# Tuning a nanobody against an IPT/TIG domain-containing protein

The starting design is a 124-residue nanobody (VHH), and it has no confidently predicted pose on its target, an IPT/TIG domain-containing protein from an Actinomycetes bacterium. Every structure and outcome here comes from computation, with no affinity measured.

Target sequence: MEITATREGYATLALLSPATARIHDNVLEPKVALDREKVRAGAKLTVTGAGLTPGDAYALRLWPDELASAVADEFGEIRVRVAIPAAAELGERRIKLVAPDGTVLTATVEVLPAER

Starting nanobody: QVQLVESGGGLVQAGDSLRLACAASGITDDIFAMGWFRQAPGKEREYIARISWVFGNTYYADSVKGRYTISRDNAKNTAYLQMNSLKPEDTANYYCAAIDYPGNSTEAGNWDYWGQGTQVTVSS

Modelled complex:
């Protein structure tokens, strides 16, 4: 008898069998990254997240503002492009990605004065 | 525009290994994920593997899990597919694909950029 594995539900099945141990190469730890270390006020910044809960809506924040909300895809990933507010406080700032359960992922960026 | 070029295909015997490469060029800054599909004669394109570009997370179809490994070299804008323990059933044209946004990527129609394919033939 030959058992044909389905493509959907793959991660759950992989956790039940040593022969599927390679499924743990999938997302394990929540992570957030920015596409640059420094950004001018008013300019765009790209935020990428992985290891997130599929289907959950994550809030992207730069206190005191919420810059965006994005839903993690079926792989637990997001990509969000946002403009840094023109009035943002300058210097070392924290970009936060906030889960529905309140878990916070943080990345640091230096906000520079806007270009003339 | 992103251009993808596959290499590494060929004729091998059952049990052999092959390593495919897919080099991306053009406007590559926005690549979100790269992946591999294959198409045997008379069949639709089959999802094989996906790698997320920033963090390198990998995902595999059940049909190849345990035998294939996808990897990437961001400095070269290149994805790789290491295929081990090849079987005649793996004979197909192998396509590299890329997307620049999140989404369900197991369906071929959801991928925007494609290579021309590289043939892998596994004889018994």
């Amino acid at each position: 008898m030959e058992i044909t594995a389905t493509r959907e539900g793959y991660a759950t099945l992989a956790l039940l069998s040593p022969a599927t141990a390679r499924i743990h190469d999938n997302v394990l730890e929540p992570k957030v990254a920015l596409d640059r270390e420094k950004v001018r006020a008013g300019a765009k910044l790209t935020v990428t997240g992985a290891g997130l809960t599929p289907g959950d809506a994550y809030a992207l924040r730069l206190w005191p503002d919420e810059l965006a909300s994005a839903v993690a895809d079926e792989f637990g990933e997001i990509r969000v492009r946002v403009a840094i507010p023109a009035a943002a406080e300058l210097g070392e700032r924290r970009i936060k990605l906030v889960a529905p359960d309140g878990t916070v992922l943080t990345a640091t960026v230096e906000v520079l004065p806007a270009e003339r | 525009q992103v251009q993808l070029v596959e290499s590494g295909g060929g004729l091998v015997q059952a049990g052999d290994s092959l390593r495919l490469a897919c080099a991306a060029s053009g406007i590559t800054d926005d690549i979100f994920a790269m992946g591999w599909f294959r198409q045997a004669p008379g069949k639709e394109r089959e999802y094989i593997a996906r790698i997320s570009w920033v963090f390198g997370n990998t995902y595999y179809a059940d049909s190849v899990k345990g035998r294939y490994t996808i990897s990437r070299d961001n400095a070269k804008n290149t994805a790789y597919l290491q295929m081990n323990s090849l079987k005649p059933e793996d004979t197909a044209n192998y396509y590299c694909a890329a997307i620049d946004y999140p989404g369900n990527s197991t369906e071929a129609g959801n991928w925007d950029y494609w290579g021309q394919g590289t043939q892998v033939t596994v004889s018994s």

Residues are numbered sequentially along each chain, not by an antibody numbering scheme. Each step edits the current lead, meaning the best design so far, and is compared with it. Residues belong to the nanobody unless identified as the target's.

## Step 1: Ser52Tyr, Phe55Tyr and Gly103Asp

Ser52Tyr and Phe55Tyr put tyrosines into CDR2, while Gly103Asp adds an acid to CDR3. Without a reliable pose, the old residues have no known partners.

The combination is computed to be unfavorable. The variant also lacks a confident pose, so contacts cannot explain the difference, and the starting design remains the current lead.

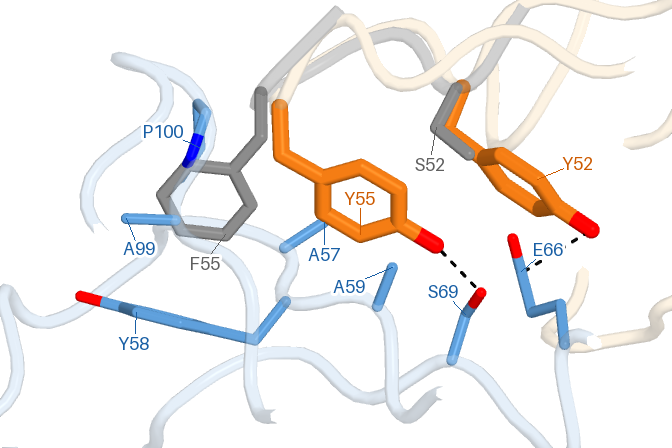
Ser52Tyr and Phe55Tyr near target Tyr58, Glu66 and Ser69, with the old binder laid onto the new pose, old side chains in gray, new ones in orange and target residues in blue. Only one of the repeated predictions is pictured each time, with dashes for its possible hydrogen bonds; some don't hold up in repeat predictions, and the text doesn't count them.

## Step 2: Asp100Pro

Asp100Pro replaces an acidic CDR3 residue, whose contacts are likewise unknown, with a rigid ring.

This edit is predicted to be beneficial and is carried forward. A pose now emerges, with the backbone of Pro100 hydrogen-bonded to target Arg79. That bond does not require proline, so it leaves the cause of the gain unclear.

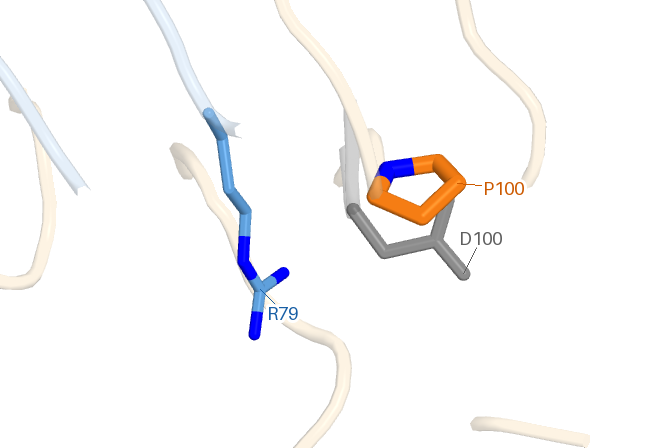
Asp100Pro beside target Arg79.

## Step 3: Phe55Glu, Pro100Glu and Gly103Arg

Phe55Glu changes a CDR2 ring that rests on target Lys31, Val32, Ala33, Thr48, Gly49 and Ala50. In CDR3, Pro100Glu alters the residue bonded to target Arg79, and Gly103Arg one that only grazes target Asp73 and Glu74.

Computed binding goes down sharply, and the edits are dropped. No reliable pose remains. Placing a charge on the largely nonpolar surface under Phe55 is a plausible cause, but the three effects cannot be separated.

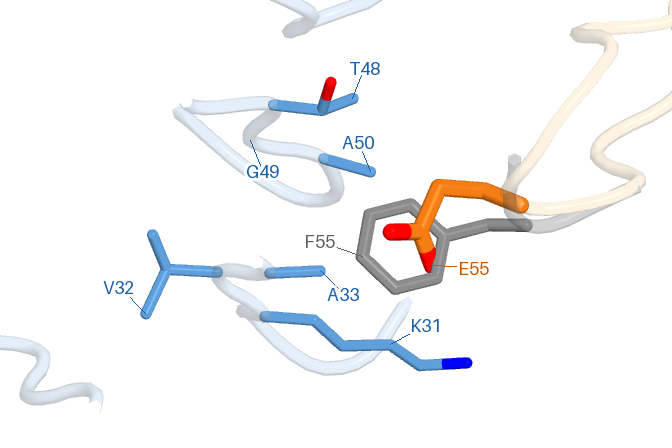
Phe55Glu by target residues 31–33 and 48–50, with the variant laid onto the earlier design's pose.

## Step 4: Arg50Trp, Tyr101Ile and Gly103Asp

Arg50, in CDR2, forms salt bridges with target Asp73 and Glu77 and leans on target Phe75. Tyr101, in CDR3, lies against target Arg79 and hydrogen-bonds to target Arg81, while Gly103 skims the target's Asp73 and Glu74. The edits are Arg50Trp, Tyr101Ile and Gly103Asp.

The variant is expected to be a much weaker binder, so the current lead stands. It cannot be placed confidently. Removing a positive charge and adding a negative one beside an acidic patch may both contribute.

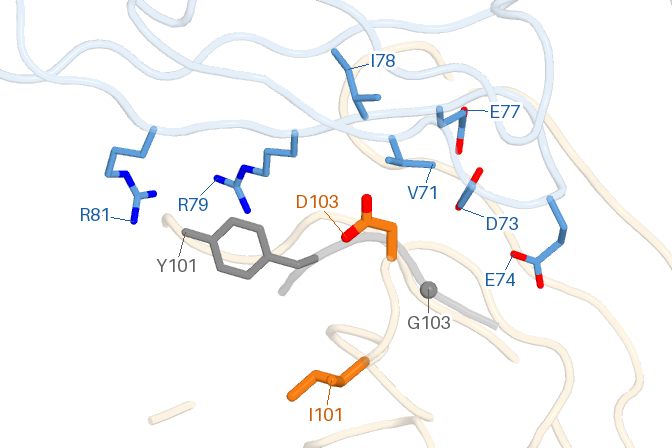
Gly103Asp and Tyr101Ile near target Asp73, Glu74, Arg79 and Arg81, with the variant laid onto the earlier design's pose.

## Step 5: Ser52Phe

Ser52 in CDR2 hydrogen-bonds to target Glu77. Ser52Phe exchanges its hydroxyl for an aromatic ring.

The edit is predicted to be strongly deleterious and is discarded. The pose becomes uncertain, probably because phenylalanine cannot make that bond and needs far more room than serine.

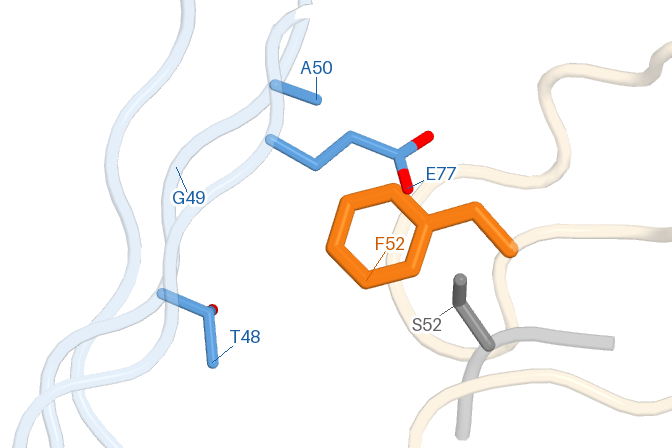
Ser52Phe with target Thr48, Gly49, Ala50 and Glu77.

## Step 6: Asn57Val

Asn57, also in CDR2, touches target Leu28 and hydrogen-bonds to target Glu77. Asn57Val makes it nonpolar and branched near the backbone.

This is expected to enhance affinity greatly, and the variant becomes the current lead. Val57 packs against target His24 and Glu77. The backbones of Gly56 and Thr58 gain hydrogen bonds to target Asn26, and Thr58 also pairs backbone to backbone with target Asp25. Meanwhile Arg50 loses its salt bridge to target Asp73, and Tyr59 loses its hold on target Glu77.

Valine favors an extended backbone, which may help CDR2 line up with this target loop. The new backbone bonds appear to outweigh the lost side-chain contacts.

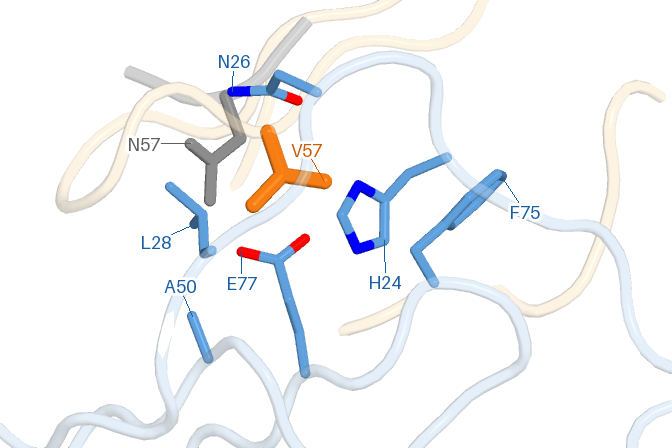
Asn57Val among target His24, Asn26, Leu28 and Glu77.

## Step 7: Val54Thr, Thr58Asp and Pro102Thr

In CDR2, Val54 contacts target Thr48, and Thr58 bonds to target Asp25 and Asn26. In CDR3, Pro102 sits on target Asp73, Ile78 and Arg79. The edits are Val54Thr, Thr58Asp and Pro102Thr.

Together they are expected to reduce affinity, and none is kept. Thr54 still meets target Thr48, and Thr102 touches target Asp73, Glu77 and Ile78. Asp58, however, only brushes target Ile23 and His24, and Val57 loses contact with that histidine. Repulsion from target Asp25 could explain the lost bonds at position 58, although the other edits may share responsibility.

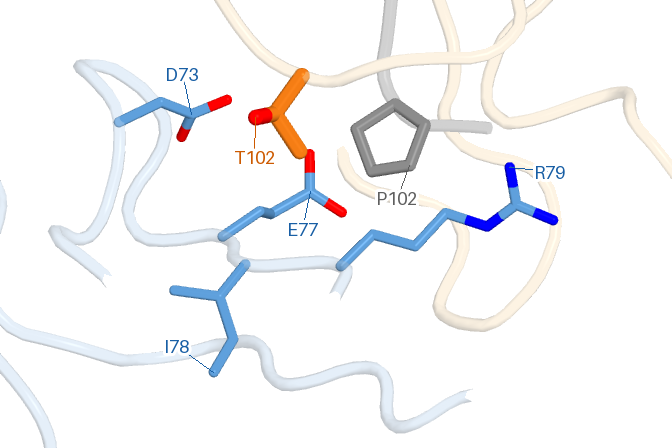
Pro102Thr with target Asp73, Glu77, Ile78 and Arg79.

## Step 8: Asp30Ser

Asp30 in CDR1 forms a salt bridge with target Arg81. Asp30Ser removes its charge.

The change is predicted to be neutral, and the current lead keeps Asp30. Ser30 makes a backbone hydrogen bond to target Arg79 instead. Either this compensates or the salt bridge contributed little.

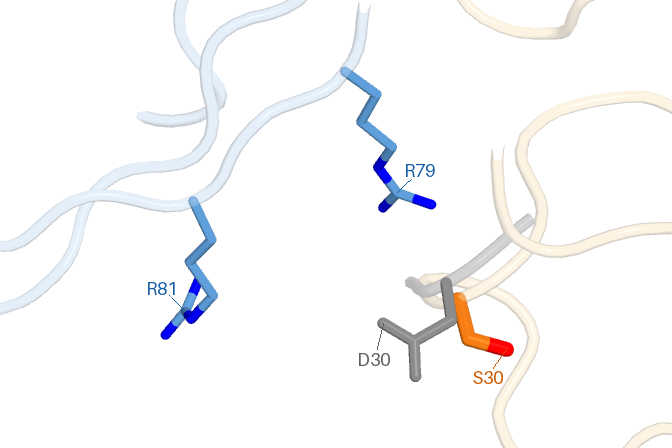
Asp30Ser near target Arg79 and Arg81.

## Step 9: Val57His

Val57His puts a larger, polar ring at the CDR2 position that packs against target His24 and Glu77.

It is computed to be highly unfavorable, so valine stays. His57 touches target Leu28, as asparagine did, and Tyr59 hydrogen-bonds to target Glu77 and the backbone of target Phe75. The bonds from Gly56 and Thr58 to the target's Asp25–Asn26 segment disappear. This near reversal of step 6 suggests that valine matters through the way it positions its neighbors.

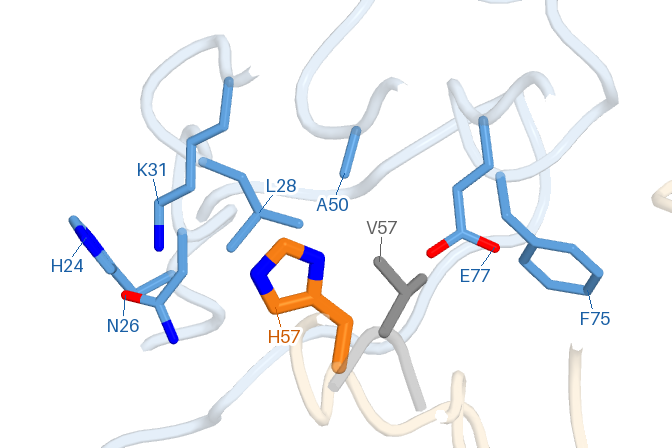
Val57His with target His24, Asn26, Leu28 and Glu77.

## Step 10: Asp30Ser, Tyr101Arg and Asn104Lys

Asp30Ser again removes the partner of target Arg81. It comes with two CDR3 edits: Tyr101Arg, where tyrosine lies against target Arg79, and Asn104Lys, where asparagine hardly reaches target Glu74.

Computed binding goes up, and all three edits enter the current lead. The backbones of Ser30 and Lys104 hydrogen-bond to target Arg79 and Glu74 respectively, while Arg101 has no persistent partner. Since Asp30Ser alone was neutral, the gain probably involves the CDR3 edits. Added positive charge may suit the acidic patch, though neither residue forms a salt bridge and neither can be credited alone.

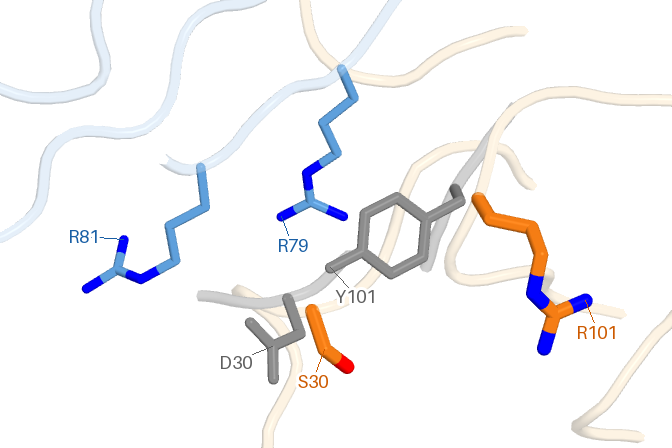
Asp30Ser and Tyr101Arg near target Arg79 and Arg81.

## Step 11: Gly103Ala

The backbone of Gly103 now hydrogen-bonds to target Asp73. Gly103Ala adds a single methyl group to this part of CDR3.

The result is expected to be a weaker binder, and glycine is retained. Ala103 makes no lasting contact, and Lys104 loses its bond to target Glu74. The loop likely needs glycine's small size or backbone freedom to make both bonds.

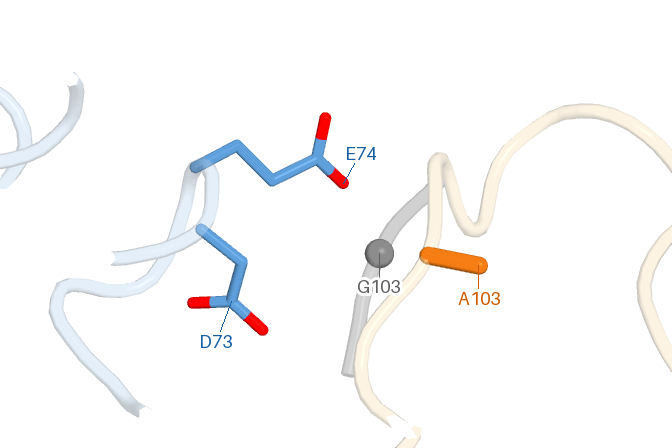
Gly103Ala beside target Asp73 and Glu74.

## Step 12: Thr58Val

In the current lead, Thr58 bonds to target Asn26 through its backbone. Thr58Val keeps the shape of this CDR2 side chain but replaces its hydroxyl with a methyl.

Computed binding is essentially unchanged, and the edit is not adopted. Val58 preserves the bond and also packs against target Asn26. The hydroxyl thus seems dispensable, provided the backbone stays in place.

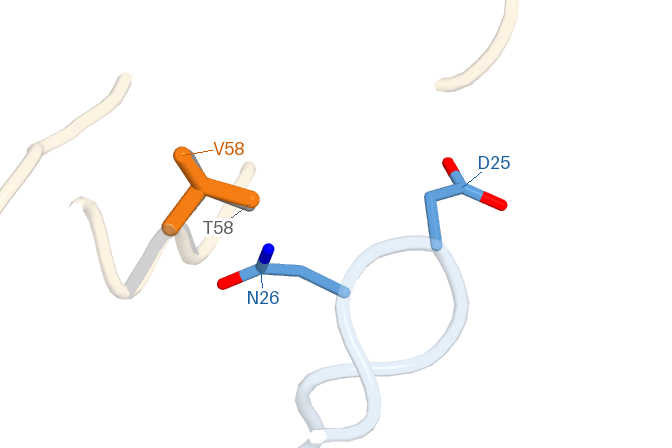
Thr58Val next to target Asp25 and Asn26.

## Step 13: Arg50Asp, Lys104Glu and Ser105Asn

Arg50Asp reverses a charge that pairs with target Glu77, and Lys104Glu reverses one whose backbone bonds to target Glu74. Ser105Asn enlarges a CDR3 residue that, like Arg50, rests on target Phe75.

The set is predicted to be severely deleterious and is rejected. No dependable pose survives. Two new acids facing an acidic surface make repulsion a likely explanation, although no edit is isolated.

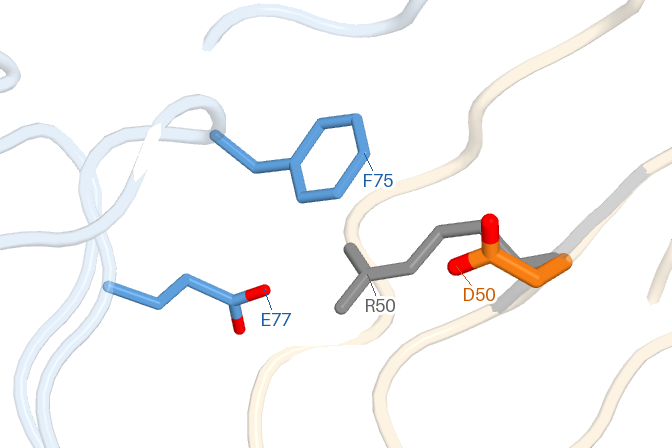
Arg50Asp near target Phe75 and Glu77, with the variant laid onto the earlier design's pose.

## Step 14: Pro100Glu

Pro100Glu is now tried alone, at the CDR3 position whose backbone bonds to target Arg79.

Its predicted effect is neutral, so proline remains. Glu100 makes the same backbone bond, suggesting that this design needs neither a ring nor an uncharged residue here. The loss in step 3 therefore more likely came from the other edits, though that was an earlier lead.

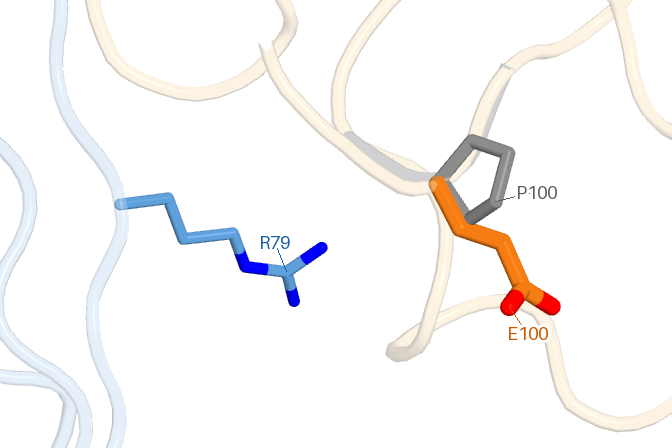
Pro100Glu beside target Arg79.

## Step 15: Phe55Thr

Phe55 still covers target residues 31–33 and 48–50. Phe55Thr replaces this CDR2 ring with a short, polar side chain.

The edit is expected to reduce affinity greatly and is set aside. The model no longer settles on a pose. Threonine is probably too small to span both stretches of the target, which points to Phe55 as an anchor.

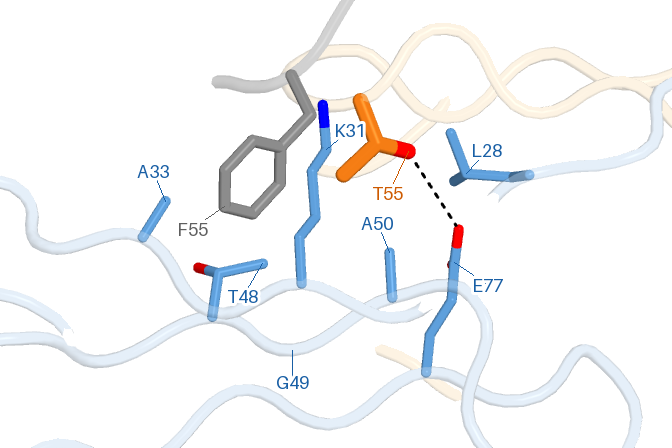
Phe55Thr with target Lys31, Ala33, Thr48, Gly49 and Ala50.

## Step 16: Ser52Asn, Phe55Leu and Gly103Lys

Ser52Asn lengthens the hydrogen-bond partner of target Glu77, and Phe55Leu makes the residue covering target 31–33 and 48–50 aliphatic. Gly103Lys adds a long, positive side chain where the backbone meets target Asp73.

This combination is computed to be very unfavorable, leaving the current lead unchanged. The variant has no trustworthy pose. Each position has already proved sensitive to a single edit, so any of the three could contribute.

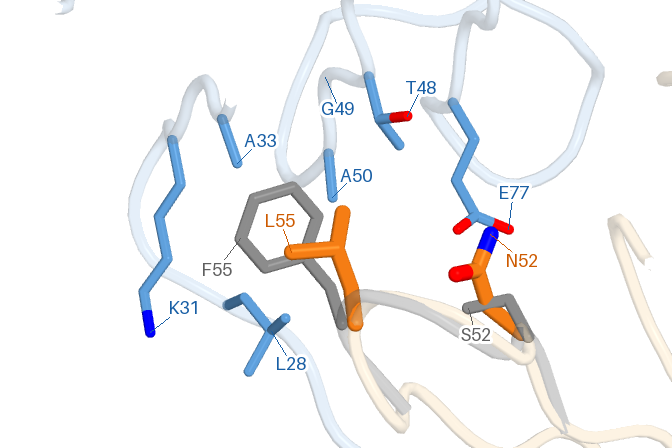
Phe55Leu and Ser52Asn near target Lys31, Thr48, Ala50 and Glu77, with the variant laid onto the earlier design's pose.

## The resulting design

The best design overall comes from step 10 and carries Asp30Ser, Asn57Val, Asp100Pro, Tyr101Arg and Asn104Lys. It has a confidently modelled interface and is expected to be a much stronger binder than the starting nanobody.

Final nanobody: QVQLVESGGGLVQAGDSLRLACAASGITDSIFAMGWFRQAPGKEREYIARISWVFGVTYYADSVKGRYTISRDNAKNTAYLQMNSLKPEDTANYYCAAIPRPGKSTEAGNWDYWGQGTQVTVSS

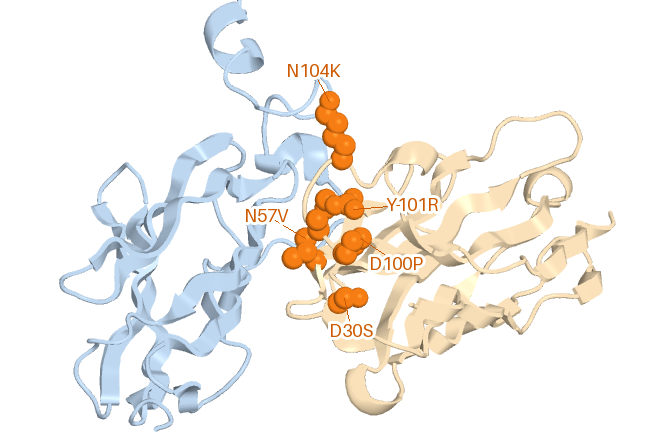
The whole final complex, with the target in pale blue, the nanobody in pale orange and side chains that differ from the start as orange spheres.

## What this target wants from a binder

The predictions favor a CDR2 with a broad nonpolar ring, Phe55, across target residues 31–33 and 48–50. Beside it, a small hydrogen-bond donor, Ser52, and a positive charge, Arg50, engage target Glu77, although Arg50 was only changed alongside other residues. A compact, branched Val57 appears to align the backbone of Gly56, Thr58 and framework Tyr60 with target Asp25 and Asn26.

In CDR3, they favor glycine at 103, with backbone bonds from Gly103 and Lys104 to target Asp73 and Glu74. Arg50, Tyr59 and Ser105 pack around target Phe75. Target Arg79 is contacted by Phe32 and Pro102 and held by the backbones of residues 29, 30 and 100. Positions 30, 58 and 100, which bond through their backbones, each tolerate an alternative side chain.

The predictions argue against bulk at 52, a small polar residue at 55, asparagine or histidine at 57, and even a methyl group at 103. Less directly, they disfavor new acids facing target Asp25 or the acidic patch of Asp73, Glu74 and Glu77.